# A nanobody interface with a Zn-ribbon OB-fold protein

The starting design was a 116-residue nanobody (VHH) that sat with all three CDR loops against its target, a Zn-ribbon domain-containing OB-fold protein from Pseudomonadota.

Target sequence: MQHATLPHPVPTPLSQPFWDGCRRRQITLQRCDDCGRFRFYPCEACPYCRSRDCTWTEIDARGTVYSWIIVRRSVDAVWQARAPYIAGIIELDIQKGLLIPAIVIDCPVDSVRAGMPVEVTFEQTDASTVVPRWRPVS

Starting nanobody: QVQLQESGGGLVQAGGSLRLSCAASGNTFSGNIMGWYRQAPGKEREFVAGIFVEQTYYADSVKGRFTISRDNAKNTVYLQMNSLKPEDTAVYYCAAYNFFEQKTYWGQGTQVTVSS

Here is the predicted structure of the unmutated complex.
């Protein structure tokens, strides 16, 4: 089914620095130059103070599991082959309320819990694509 | 594949309100960025509103008049449209985007017509 197409509000070329950061095995987010707040969803104006000035900043990507589901069936054949897997939301330690979508790995699906500490790792999925994954600390 | 089904469109007088719903099926609702787009005749599709978990985003033209929300138990996203204007007339599309899969899923659209 389609689509590397990147329509609005979905990520656009504006998200390219995030993916470039992943290739360096870093999590890189927009930080507002005026209020200092980080945001995950790429946008031209800060959702907190409306500034259009931001700096893409490499961050310490440690966090905790905010919420999750266990995906056991997927109509996407690639993701069905990975089932069961944990599709989650991580709250990053650097800023309360800073949420990022995540695939949690190296964790039995029955062991995941809210507040569980996680750290980022990176998976190369083809010759040019590196994506983040999160795994339990220790 | 994810299926998105919009409902709640219709004809309304200027100043009125409508509530659009988008029901999602499949396992991609949680963790997706959900949103609404609209397309008026002869114009390009434009962003209206988006929601990621509890974080909401709005186009400047609708901020303060439209509210996006979600009900995770029903896998449903809503767009409450108040103080409607004739320029809000468009087909409204629900969209779901999975950031890490880089895939967008579209609904079929629902017509909203605001008469003066």
């Amino acid at each position: 089914m389609q689509h590397a197409t990147l329509p609005h509000p979905v990520p656009t070329p504006l998200s390219q620095p995030f993916w470039d950061g992943c290739r360096r095995r870093q999590i890189t987010l927009q930080r507002c130059d005026d209020c200092g707040r980080f945001r995950f969803y790429p946008c031209e104006a800060c959702p907190y103070c409306r500034s259009r000035d931001c700096t893409w900043t490499e961050i310490d990507a440690r966090g905790t599991v905010y919420s999750w589901i266990i995906v056991r069936r997927s109509v996407d054949a690639v993701w069905q082959a990975r089932a069961p897997y944990i599709a989650g939301i991580i709250e990053l330690d650097i800023q309360k309320g800073l949420l990022i979508p995540a695939i949690v790995i190296d964790c039995p699906v029955d062991s995941v819990r809210a507040g569980m500490p996680v750290e980022v790792t990176f998976e190369q999925t083809d010759a040019s694509t590196v994506v983040p994954r999160w795994r339990p600390v220790s | 594949q994810v299926q998105l089904q919009e409902s709640g469109g219709g004809l309304v007088q200027a100043g009125g309100s409508l509530r659009l719903s988008c029901a999602a099926s499949g396992n991609t609702f949680s963790g997706n960025i959900m949103g609404w787009y609209r397309q008026a005749p002869g114009k390009e599709r434009e962003f209206v509103a988006g929601i990621f978990v509890e974080q909401t985003y709005y186009a400047d033209s609708v901020k303060g008049r439209f509210t996006i929300s979600r009900d995770n138990a029903k896998n449903t996203v809503y767009l409450q449209m108040n103080s409607l204007k004739p320029e809000d007339t468009a087909v409204y599309y629900c969209a779901a985007y999975n950031f890490f899969e880089q895939k967008t899923y579209w609904g079929q659209g629902t017509q909203v017509t605001v008469s003066s």

In CDR2, Phe52 and Val53 lay on a hydrophobic patch of the target's strands. In CDR3, Phe99 and Phe100 met the helix bearing target Trp19, while framework residues Tyr37 and Phe47 rested on prolines near the target's N terminus. Numbering is sequential along each chain and follows no antibody scheme. All structures and binding outcomes were computed, not measured.

## CDR2 and CDR3 at the strands and helix

The first mutant, Q55L, replaced a CDR2 glutamine that grazed target Tyr48. Its predicted affinity was similar to that of the starting design, which remained the current lead. The pose shifted, but leucine also only brushed Tyr48, probably burying too little surface to help.

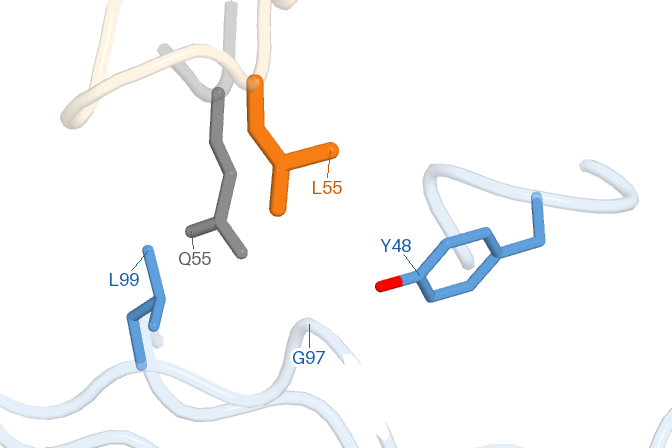
Q55L is shown near target Tyr48, Gly97 and Leu99, with the old side chain gray, the new one orange and target residues blue. In every panel, a dashed line is a polar contact in that particular model; the text counts only contacts that most of the models share.

F99R and T104D were made together in CDR3. Phe99 had packed against target Ser15, Phe18, Trp19 and Phe40, while Thr104 skimmed target Val10. The prediction was that binding went sharply down, and the pair was dropped. No reliable pose emerged. Placing a charge in an aromatic site was a plausible cause, though the two edits were not separated.

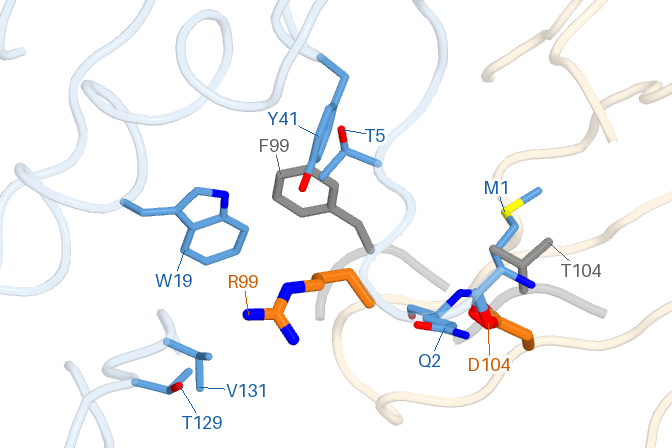
F99R and T104D are shown with target residues including Thr5, Trp19 and Tyr41.

K103N changed a CDR3 lysine with no consistent target contact. Following this edit, the modelled complex showed essentially unchanged binding, and lysine was kept. Although the pose moved, asparagine found no partner either.

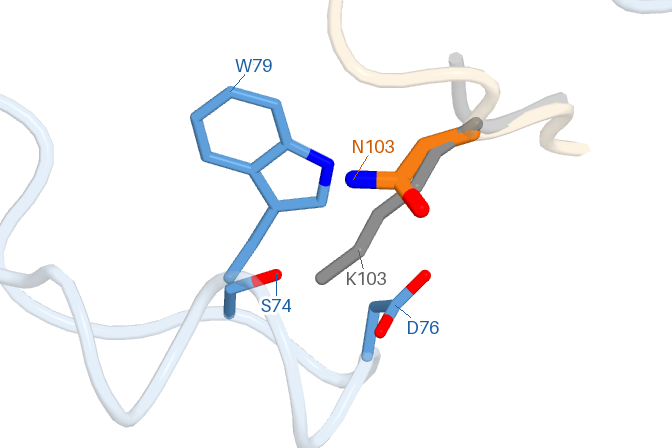
K103N is shown near target Ser74, Asp76 and Trp79, with the old binder overlaid on the new pose.

F52L replaced the CDR2 ring that lay against target Phe40, Ile89, Leu99, Ile100 and Pro101. This mutant was predicted to bind worse and was set aside. It could not be placed with confidence. Leucine is hydrophobic too, but probably could not cover the patch as a broad, flat ring did.

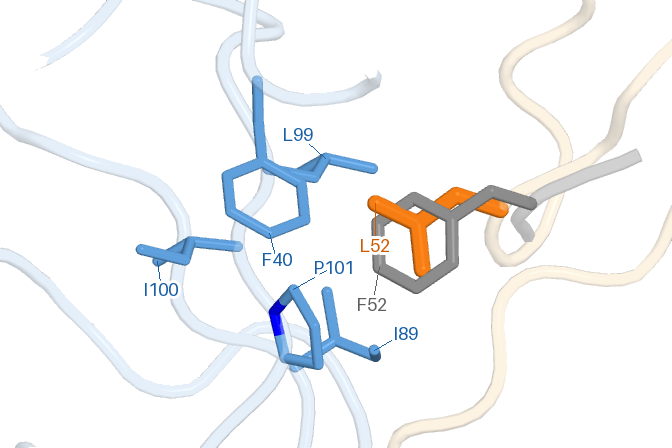
F52L is shown with target Phe40, Ile89, Leu99, Ile100 and Pro101.

F52V changed the same ring and came with N27M in CDR1, where Asn27 had touched target Val71 and hydrogen-bonded to the backbone of target Arg73. Relative to the current lead, the pair made the computed interaction far weaker, and neither edit was kept. The pose was uncertain. Valine's short reach may have left the patch uncovered, but N27M could also have contributed.

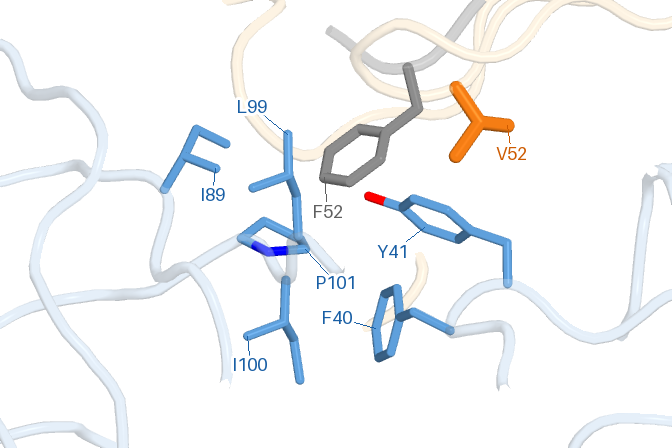
F52V is shown with target residues including Phe40, Tyr41, Ile89 and Pro101.

Y97W enlarged a CDR3 residue that rested on target Val10 and Pro11. Predicted affinity was similar to the current lead's, so tyrosine stayed. Tryptophan packed against target Tyr41 instead, apparently an even trade.

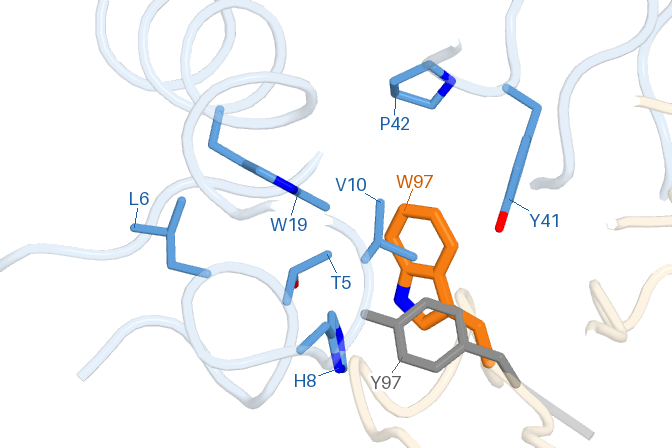
Y97W is shown with target residues including Val10, Trp19 and Tyr41.

F99V and Q102G shortened two CDR3 side chains: the ring among target Phe18, Trp19 and Phe40, and a glutamine that just reached Trp19. The computed call was that binding went down, and both edits were discarded. There was no dependable pose to inspect. Lost aromatic packing, extra loop flexibility from glycine, or both could have been responsible.

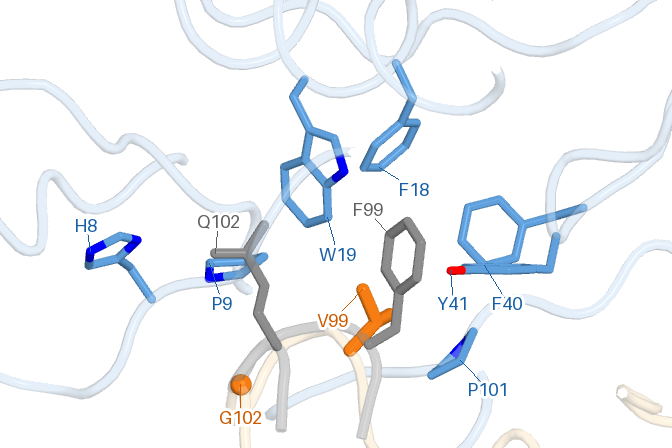
F99V and Q102G are shown with target residues including Phe18, Trp19 and Phe40.

## CDR1 and its neighbouring loops

The next mutant combined I33M in CDR1 with F100Y in CDR3. Ile33 had touched target Tyr41, and Phe100 had touched target Trp19, Pro101 and Pro132. Following these edits, the complex showed improved predicted binding, and this mutant became the current lead. Tyr100 kept the ring's packing and added a hydrogen bond to the backbone of target Pro101. Met33 still packed on target Tyr41, which now also met binder Phe52 and hydrogen-bonded to the binder backbone at Gly31, Met33 and Tyr97. Either set of new bonds could have helped, and this mutant alone could not divide the credit.

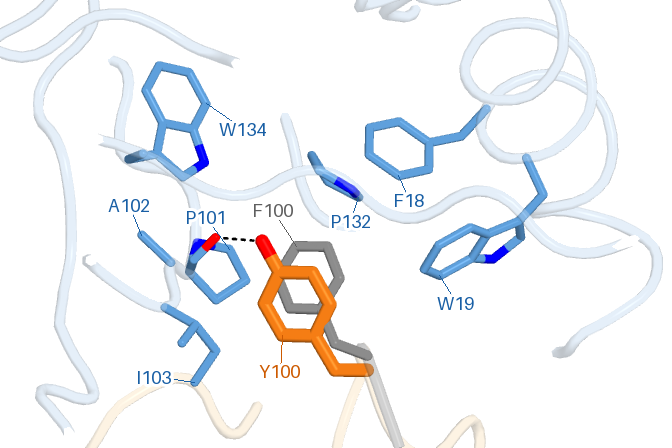
F100Y is shown with target residues including Trp19, Pro101 and Pro132.

S30I replaced a CDR1 serine that hydrogen-bonded to the backbone of target Ala87. The mutant was expected to bind better and took over as the current lead. Ile30 spread across target Trp68, Ile69, Ala87, Gly88 and Ile89. Burying this largely nonpolar strand surface probably outweighed losing both the hydrogen bond and a contact between binder Val53 and target Tyr66.

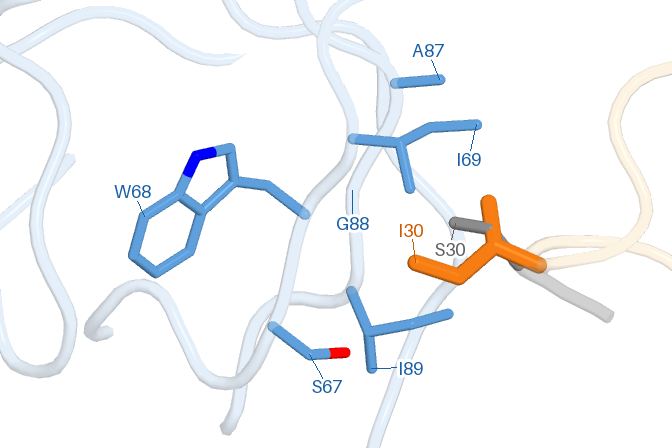
S30I is shown with target residues including Trp68, Ile69, Ala87 and Ile89.

G26L added a side chain at a CDR1 position with no stable target contact. It made the modelled interaction neither stronger nor weaker than the current lead's and was not retained. Leu26 reached target Ile69, and binder Asn27 bonded to the backbone of target Arg73, but binder Ile30 lost target Trp68. The changes may have cancelled out.

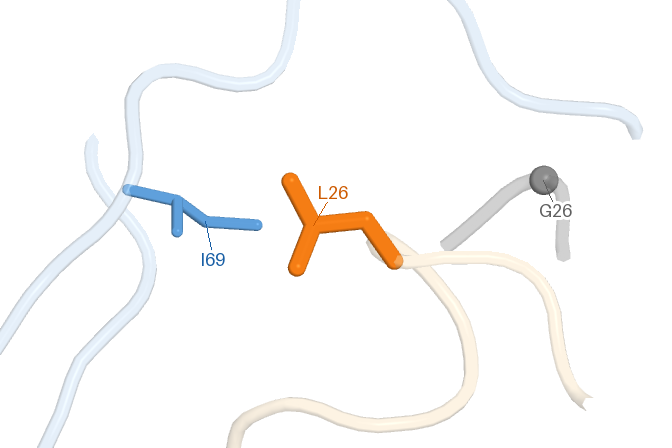
G26L is shown beside target Ile69, with the old binder overlaid on the new pose.

N27R was paired with E54I in CDR2. By now Asn27 had no lasting contact, while Glu54 hydrogen-bonded to target Tyr66. Computed affinity was similar, leaving the current lead in place. Arg27 only grazed target Asp76, and Ile54 only grazed Tyr66. New contacts elsewhere, including a hydrogen bond from binder Gln55 to the backbone of target Gly97, may have offset the lost bond.

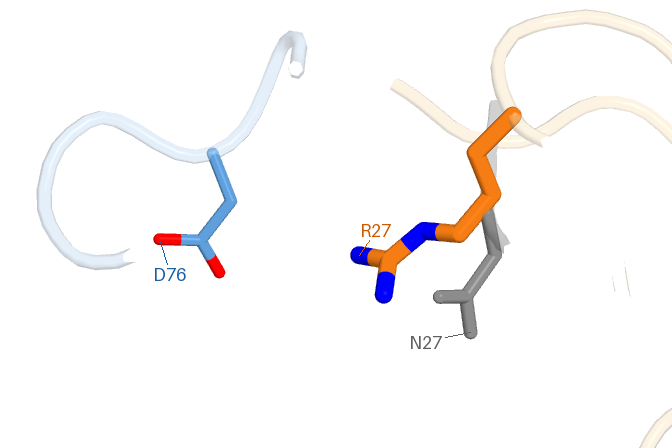
N27R is shown beside target Asp76.

## The aromatic side chains of CDR2 and CDR3

F52M put a flexible chain in place of the ring spanning target Phe40, Tyr41, Ile89, Leu99, Ile100 and Pro101. Binding was predicted to go steeply down, and phenylalanine stayed. In a shifted pose, Met52 held only target Phe40 and Pro101. As with leucine and valine, hydrophobicity alone seemed a poor substitute for the ring's shape.

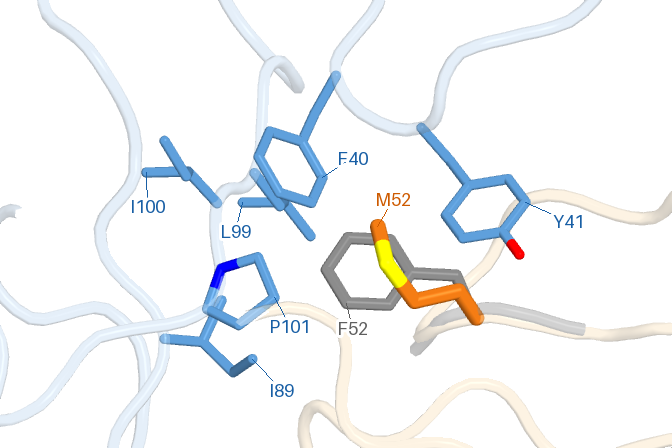
F52M is shown with target residues including Phe40, Ile89, Leu99 and Pro101.

Y100G removed the side chain that packed against target Phe18, Trp19, Pro101 and Pro132 and bonded to the Pro101 backbone. Following the edit, the modelled complex showed severely impaired binding, and the mutant was dropped. Gly100 merely skimmed target Trp79 and Ile103, the pose moved, and binder Phe99 lost target Ser15 and Pro42. Tyrosine probably both filled its own site and steadied its neighbour.

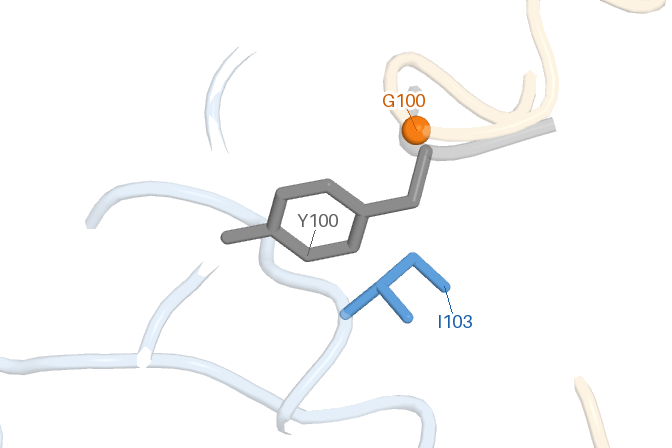
Y100G is shown near target Ile103, with the old binder overlaid on the new pose.

F99Y added a hydroxyl to the ring surrounded by target Ser15, Phe18, Trp19, Phe40, Tyr41 and Pro42. This mutant was predicted to bind worse and was not kept. The pose shifted, leaving Tyr99 on target Trp19, Phe40 and Pro101, while binder Tyr100 lost target Phe18 and Trp19. The site apparently fitted phenylalanine closely, with little room for a polar tip.

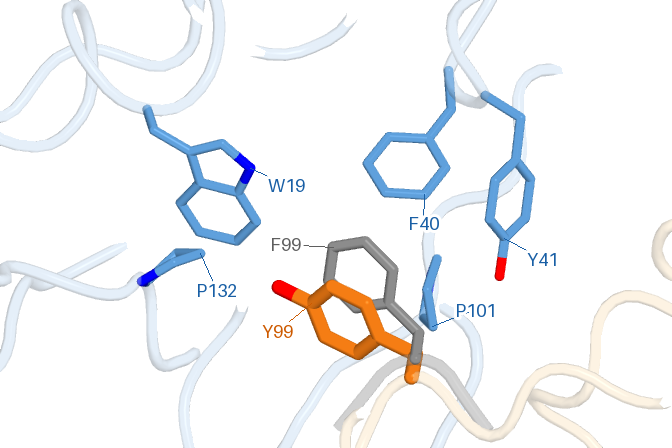
F99Y is shown with target residues including Trp19, Phe40 and Pro101, with the old binder overlaid on the new pose.

Y100F took the hydroxyl from the tyrosine that bonded to the backbone of target Pro101, restoring the starting residue. Relative to the current lead, it made the predicted interaction weaker, so tyrosine stayed. In an altered pose, Phe100 touched target Pro101 and Ala102 without the hydrogen bond. Because binder Met33 was still present, this isolated a benefit of the hydroxyl, which probably anchored the ring.

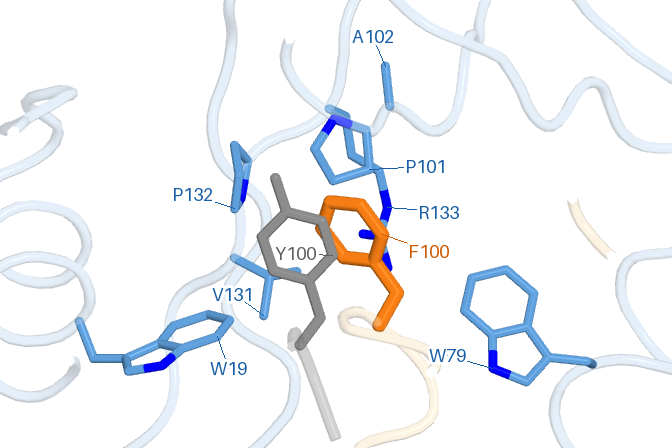
Y100F is shown with target residues including Trp19, Pro101, Ala102 and Pro132.

## The edges of the interface

Y57M replaced a CDR2 ring lying on target Pro9 and Pro47. Modelled affinity was similar to the current lead's, and the edit was not carried forward. Met57 kept only the Pro9 contact, suggesting that a ring mattered little here.

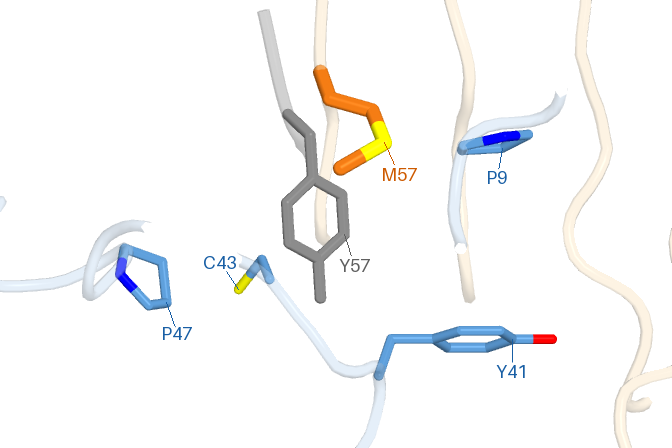
Y57M is shown with target Pro9, Tyr41, Cys43 and Pro47.

T28M changed a CDR1 threonine that lightly touched target Ile69. The computed call was that binding went up, and the mutant became the current lead. Met28 made no steady target contact, although binder Tyr57 gained target Pro7 and binder Tyr97 gained target Pro9. Contacts at the edited position did not explain the gain, which may have been indirect.

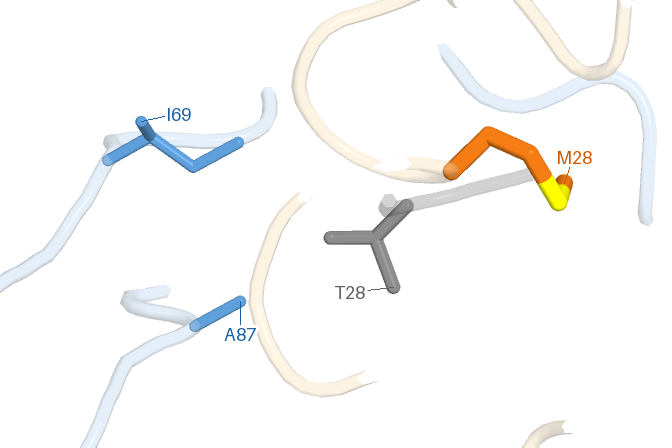
T28M is shown near target Ile69 and Ala87.

## The whole interface

The best design overall carried T28M, S30I, I33M and F100Y. It was predicted to bind far better than the start, with moderate confidence in the modelled interface.

Final nanobody: QVQLQESGGGLVQAGGSLRLSCAASGNMFIGNMMGWYRQAPGKEREFVAGIFVEQTYYADSVKGRFTISRDNAKNTVYLQMNSLKPEDTAVYYCAAYNFYEQKTYWGQGTQVTVSS

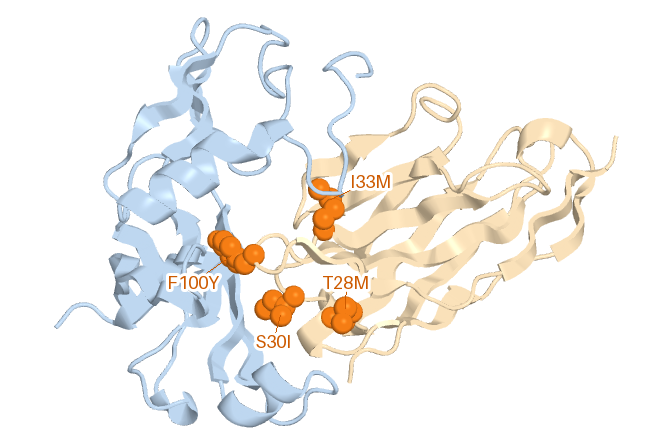
The final complex is shown with the target pale blue, the binder pale orange and the side chains changed from the start as orange spheres.

The predictions favored an aromatic core on the binder: Phe52 over target Ile89, Leu99 and Pro101; Phe99 among target Phe18, Trp19 and Phe40; and Tyr100 packed beside target Trp19 while bonding to the Pro101 backbone. They also favored hydrophobic Ile30 on the strands around target Ile69 and Ala87. The binder's methionines were less clear lessons, since Met33 was never tested alone and Met28 helped without a steady contact.

The substitutions tried at binder positions 26, 55, 57, 97 and 103, and the pair at 27 and 54, made little predicted difference. The edits to avoid were those that replaced a ring at 52, 99 or 100 with a nonaromatic residue, added a hydroxyl at 99, or removed the one at 100.